Q: The target is a DUF1488 domain-containing protein from Burkholderia, and the site is a largely helical surface with neighbouring strands and loops. The binder is a nanobody, numbered sequentially along its chain.

Target: MTNSFGWTYLRRDSDLVFHHQIGSKTFQVQVTHECLGDVFGSDGTREGDEKALSTNMSQIARIATAKALAGAESPLLVTNSDF

Starting binder: EVQLLESGGGEVQPGGSLRLSCAASGFTFSSYWMSWYRQAPGKQREWVSIITPGGVTFYAESVKGRFTISRDNAKNTLYLQMSSLRAEDTAVYYCARDVLNRKGNNLIEAVDYWGQGTLVTVKP

The two are predicted to dock like this:
Amino acid sequence: MTNSFGWTYLRRDSDLVFHHQIGSKTFQVQVTHECLGDVFGSDGTREGDEKALSTNMSQIARIATAKALAGAESPLLVTNSDF
Amino acid sequence: EVQLLESGGGEVQPGGSLRLSCAASGFTFSSYWMSWYRQAPGKQREWVSIITPGGVTFYAESVKGRFTISRDNAKNTLYLQMSSLRAEDTAVYYCARDVLNRKGNNLIEAVDYWGQGTLVTVKP
């Protein structure tokens, strides 16, 4: 499962998960279904959520990086409250 | 040209407080993630805190609950309120403009502009 930027992602229930390398470590990043809709404008469909993730990958990865630097462990959870 | 000018450093007793300011100019301040770093004598520069354009904040574990980053986009100013200061907080504090660089499949936080720094000394 590869998006237009070459990232691989998985499904976890309604959420989407991708891997993000931060320094020498690889983290799982989990983006909630709600965040994809409320923050990034997904229509809530499978395809809409995947497009919202791939279109906004850089901003989502930035949030995940900030959480990793702050000491969070995998999965780095990205939600509405991060925006 | 981009400028970041820190102020507010000085000497303080353990348990004391200081407020650092960083005046930004030469770019659209409100669009950037902004951060504080610090460098103690003989040590590598370390990340302290970052704030998003929308005001969401993140902190290094060593300063959580004691330091508060904030921004005033109307004044193009970044702040760091430091409280419950300890000797290990002694360092030169730097204002930084953060960007995200893509390096292959890795995304890396990077600083593209640094301030000159302001010294904070917490007496032993």

What kind of evidence is there?

A: All structures and binding outcomes here are computed rather than measured.

Q: Hypothetically, would P53T/G104T/N105G make this binder worse or better?

A: Worse, by prediction. Neither version settles into a reliable pose, so contacts cannot explain these CDR2 and CDR3 edits. The start remains the parent sequence.

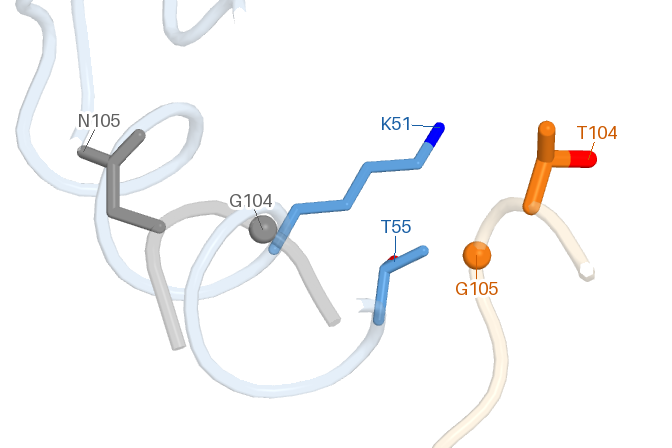
N105G and G104T overlaid near target Lys51 and Thr55, with old side chains gray, new ones orange and target residues blue. The close-ups each come from a single predicted structure, whose polar contacts are dashed; the text counts only contacts that most of the models share.

Q: Would D98E bind more weakly than the parent sequence, or more strongly?

A: More weakly, the prediction says. This CDR3 edit lengthens the side chain and keeps its charge, but without a dependable pose the cause is unclear.

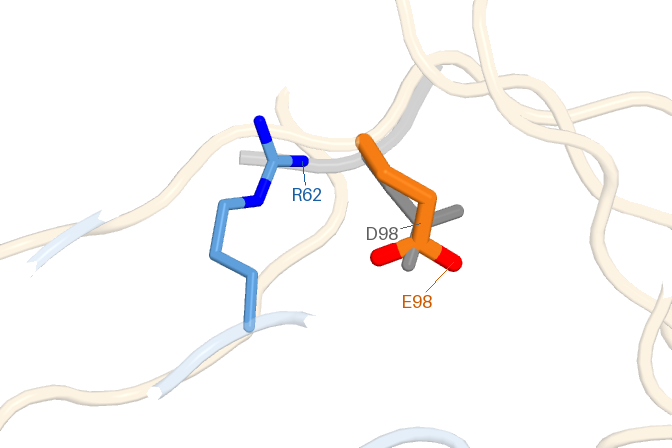
D98E beside target Arg62.

Q: True or false: V56A/V99N/G104T would outperform the parent sequence.

A: True, by a large predicted margin, and a defined pose appears. In CDR2, Ala56 rests against target Asp82 and Phe83. In CDR3, Asn99 grazes target Arg62, while Thr104 makes a backbone hydrogen bond to it. No single edit can take the credit, and all three carry forward.

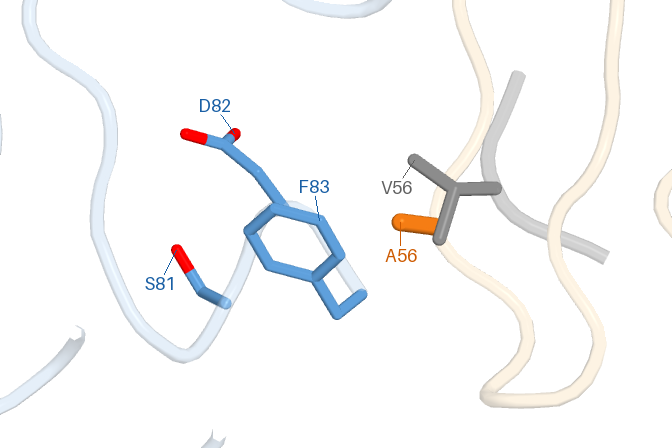
V56A beside target Ser81, Asp82 and Phe83.

Q: What is the net effect of W33R?

A: A large predicted loss. In CDR1, Trp33 lies against target Gln59, Arg62, Ile63 and Phe83; with arginine, no convincing pose remains. Replacing a broad ring with a positive charge near Arg62 plausibly costs packing and adds repulsion.

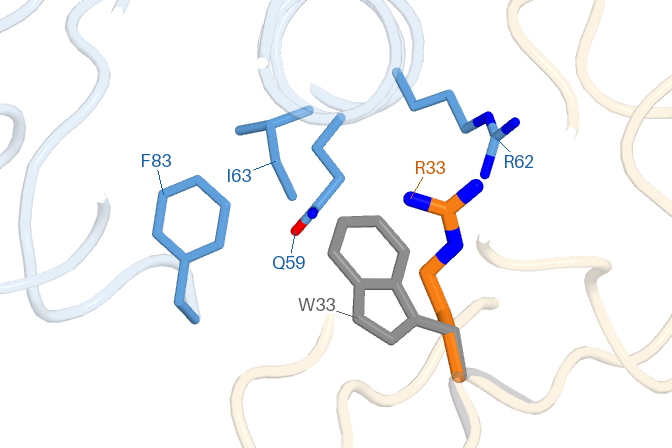
W33R overlaid on the earlier pose, near target Gln59, Arg62, Ile63 and Phe83.

Q: For F58Y/Y59R/T104E, which way does binding move?

A: Downward in the prediction, and the pose changes. In CDR2, Phe58 contacts target Ile63, Ala66, Lys67 and Asp82, whereas Tyr58 meets Lys67 and Ala70. Binder Tyr59 brushes target Leu69 and Ala70, and Arg59 only Ala70. Binder Glu104 loses the backbone bond to target Arg62 and skims Thr65, Ala66 and Leu69. The edits' effects cannot be separated.

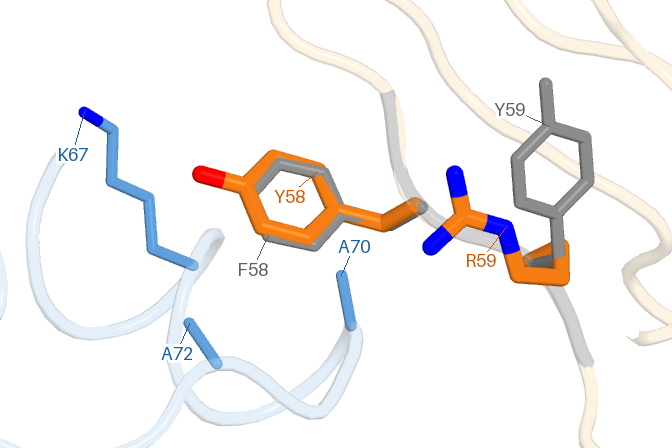
F58Y and Y59R overlaid near target Lys67, Ala70 and Ala72.

Q: Does F58Y/N105G/A110G retain less affinity than the parent sequence?

A: Yes, far less, as modelled. Binder Tyr58 gains a hydrogen bond to target Asp82 but leaves Ile63. In CDR3, Gly105 keeps the backbone bond to target Thr65 but loses asparagine's packing and hydrogen bond with His20. Binder Gly110 scarcely reaches target Arg62, where alanine packs. The new bond apparently cannot offset these losses.

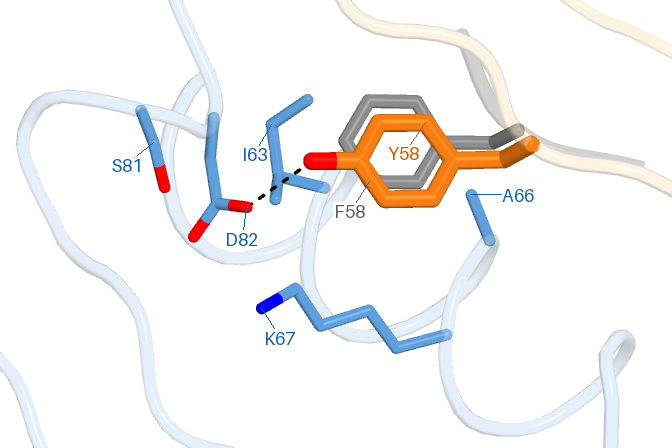
F58Y among target Ile63, Ala66, Lys67 and Asp82.

Q: Would G54W/N105L make the binder worse or better?

A: Far worse, by prediction, with no clear pose. The parent's Gly54, in CDR2, lightly touches target Phe83, and its Asn105 hydrogen-bonds to target His20. Tryptophan may crowd the loop, and leucine's side chain cannot make that bond.

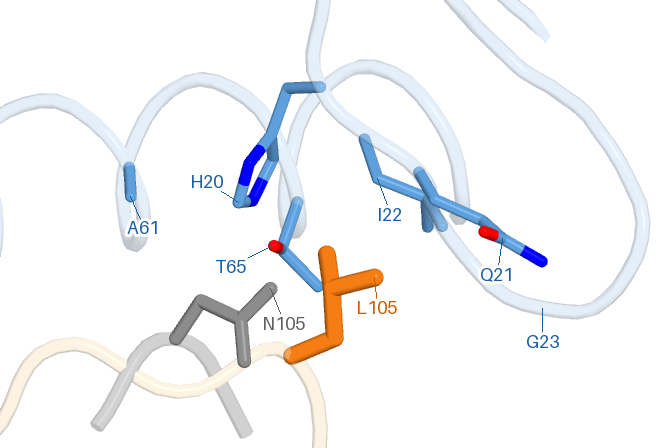
N105L overlaid on the earlier pose, near target His20, Ile22 and Thr65.

Q: Would G54S/A110S bind more weakly or more strongly?

A: Much more weakly is the expectation, and the pose becomes uncertain. Even serine may be too large or polar where binder Gly54 approaches target Phe83, or where binder Ala110 meets target Arg62.

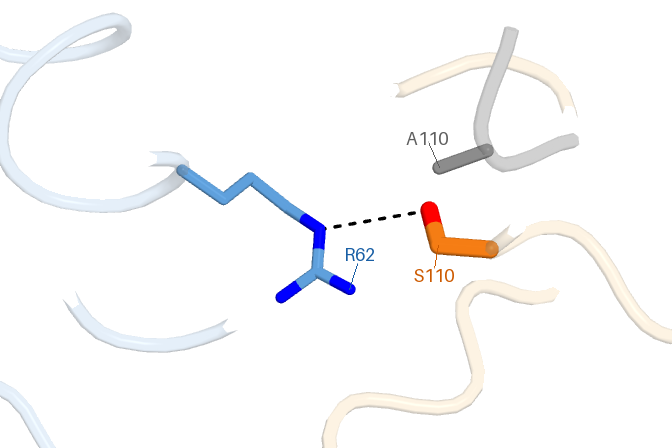
A110S beside target Arg62.

Q: True or false: F58M would outperform the parent sequence.

A: False, it is predicted to fall far short. Binder Met58 keeps target Ala66 and Lys67 but loses Ile63 and Asp82. A flexible hydrophobic chain seems unable to cover the patch as the flat ring does.

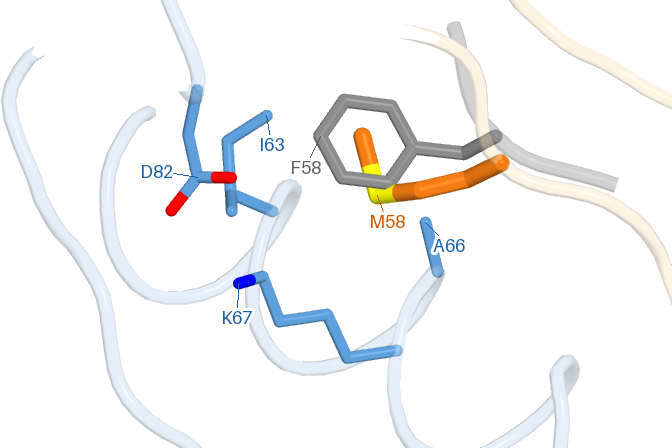
F58M among target Ile63, Ala66, Lys67 and Asp82.

Q: What is the net effect of G54L/T104S/A110L?

A: A large computed loss, leaving no trustworthy pose. The parent's Thr104 and Ala110 both engage target Arg62, and its Gly54 borders target Phe83. Either leucine could overfill a tight space, though serine may also contribute.

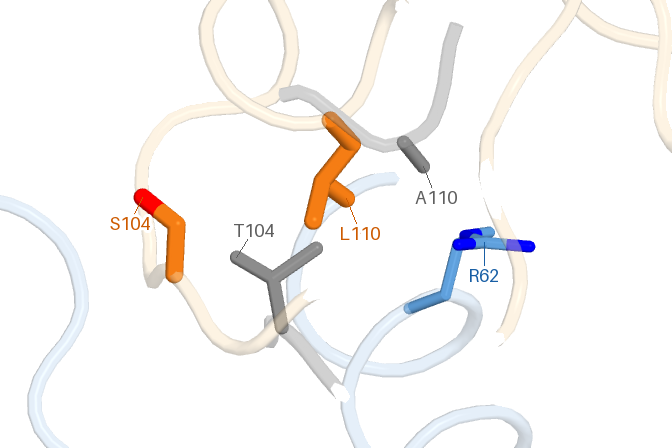
A110L and T104S around target Arg62.

Q: For T52N, which way does binding move?

A: Upward: predicted binding improves. In CDR2, Asn52 keeps threonine's contact with target Phe83 and adds a hydrogen bond to the Asp82 backbone, probably because its amide reaches farther. Elsewhere, binder Leu100 settles against target Ser58 and Arg62, while binder Trp33 and Leu107 leave target Phe83 and Arg62, respectively. T52N carries forward.

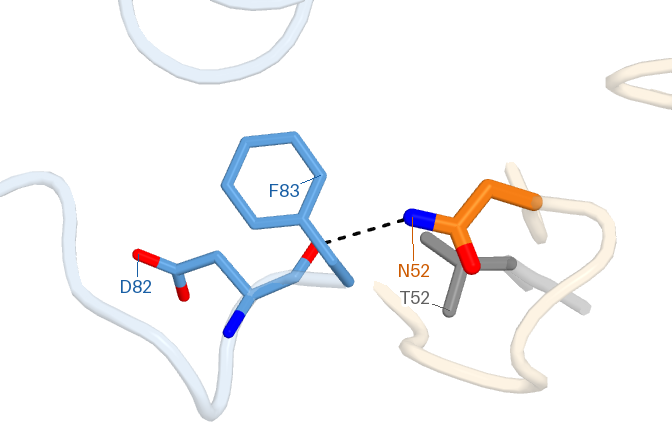
T52N beside target Asp82 and Phe83.

Q: Does D98T/N99G/R102P retain less affinity than the parent sequence?

A: Yes, far less is predicted, and the pose is unresolved. All three original CDR3 residues hold target Arg62: Asp98 by a salt bridge, Asn99 and Arg102 by backbone hydrogen bonds. Removing the charge while changing backbone flexibility probably dismantles that arrangement.

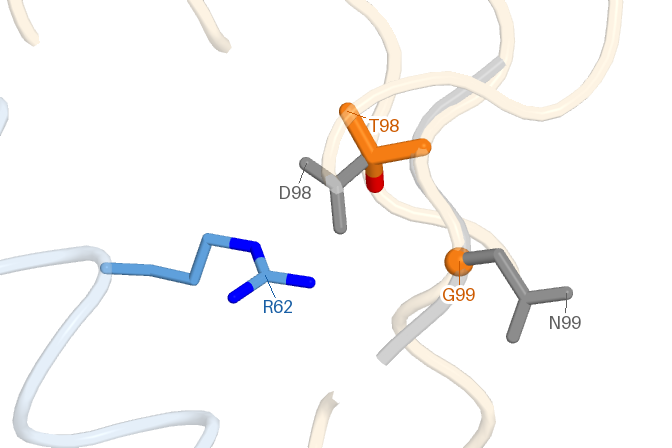
D98T and N99G overlaid on the earlier pose, near target Arg62.

Q: Hypothetically, would N52T/K103D/N105G make the binder worse or better?

A: Neither, by prediction, so the parent sequence stays. Binder Thr52 loses the bond to target Asp82. In CDR3, Asp103 grazes target Ser58, where lysine has no steady partner. Binder Gly105 trades asparagine's contacts, now with target Gln21, for a backbone bond to Thr65. Binder Thr104 and Leu107 regain target Arg62, perhaps compensating, while binder Leu100 loses contacts.

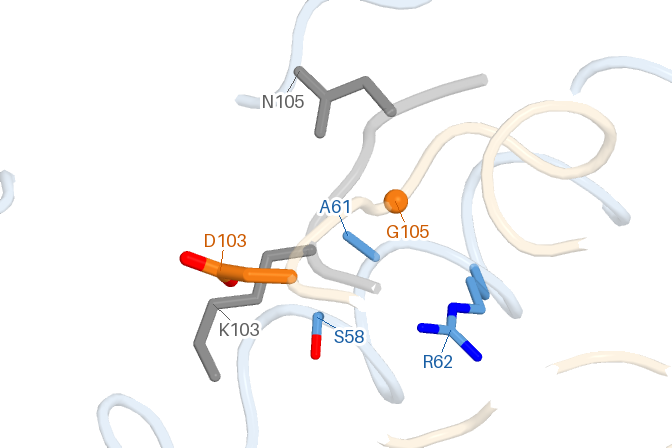
N105G and K103D overlaid near target Ser58, Ala61 and Arg62.

Q: Would N105G alone bind more weakly or more strongly?

A: Probably neither; the predictions are roughly equal, and the edit is not kept. Again target Gln21 is exchanged for Thr65, and binder Thr104 and Leu107 regain target Arg62, while contacts with target Ser58 and Leu69 lapse. Asparagine seems dispensable, suggesting that F58Y or A110G drives the loss in their shared round.

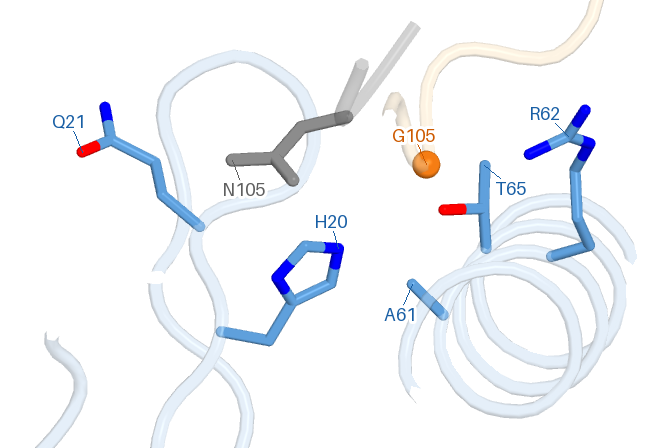
N105G near target His20, Gln21 and Thr65.

Q: True or false: P53T/N105W would outperform the parent sequence.

A: True, as predicted, and both edits carry forward. Binder Trp105 leaves target Gln21 to nestle among strand residues Phe18, His20, Ile22 and Val29 and helical Met57, Ala61 and Ala64, with a backbone bond to Thr65. Binder Trp33 regains target Phe83, and binder Thr104 and Leu107 regain target Arg62, though the Leu69 contact goes. Binder position 53 has no lasting contact either way. Filling a mostly hydrophobic pocket is therefore the likely explanation, although neither edit is tested alone.

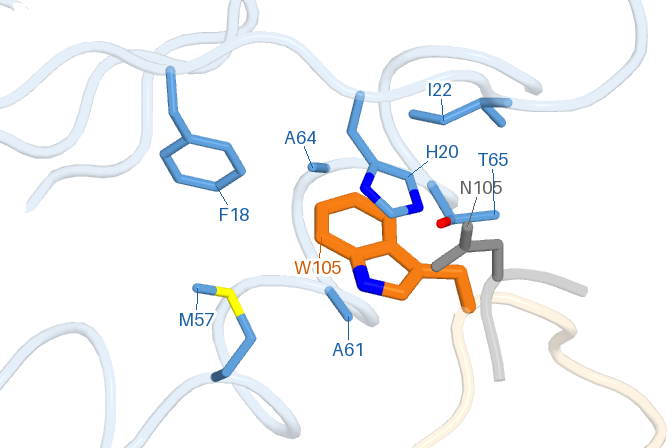
N105W among target Phe18, His20, Ile22, Met57, Ala61 and Ala64.

Q: What is the net effect of N52P/G54E/D98Y?

A: A large predicted loss, with no credible pose. Binder Pro52 lacks the amide that bonds to target Asp82, Glu54 brings bulk and charge near target Phe83, and Tyr98 cannot form the salt bridge to target Arg62. Any of these could contribute.

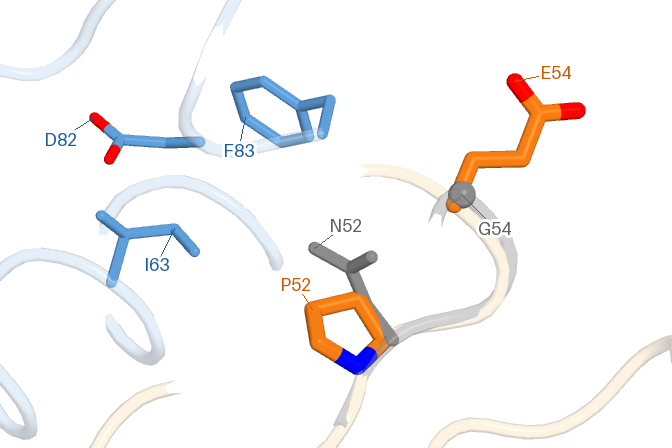
N52P and G54E overlaid on the earlier pose, near target Ile63, Asp82 and Phe83.

Q: Which design ranks highest overall?

A: T52N/P53T/V56A/V99N/G104T/N105W, which has a confidently modelled interface and is predicted to bind far better than the start.

Its sequence: EVQLLESGGGEVQPGGSLRLSCAASGFTFSSYWMSWYRQAPGKQREWVSIINTGGATFYAESVKGRFTISRDNAKNTLYLQMSSLRAEDTAVYYCARDNLNRKTWNLIEAVDYWGQGTLVTVKP

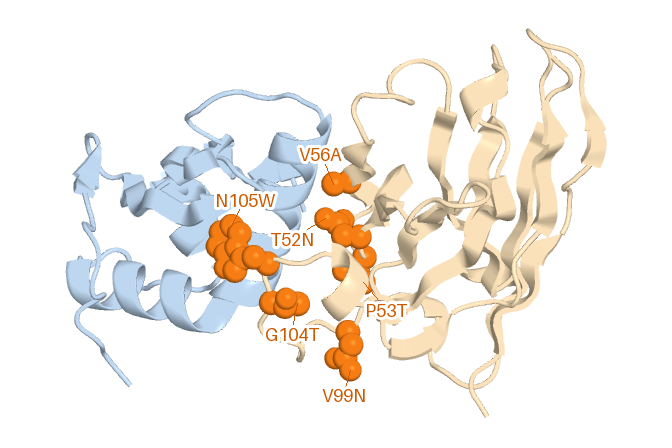
The whole complex, with the target pale blue, the binder pale orange and side chains that differ from the start as orange spheres.

Q: What does this target want from a binder?

A: The predictions favor a CDR3 that surrounds target Arg62, using the negative charge of Asp98, backbone bonds from Asn99, Arg102 and Thr104, and packing from Leu100, Leu107 and a small Ala110.

They also favor aromatic binder residues: Trp33 and Phe58 against the helical face around target Ile63, and Trp105 between helix and strands. Beside target Asp82 and Phe83, they prefer the binder's hydrogen-bonding Asn52 and compact Ala56 and Gly54.

In the binder, they disfavor arginine at 33 and methionine at 58. Enlarging Gly54, replacing Ala110, adding a hydroxyl to Phe58 and removing Asp98's charge also look risky, though that evidence comes only from combined edits.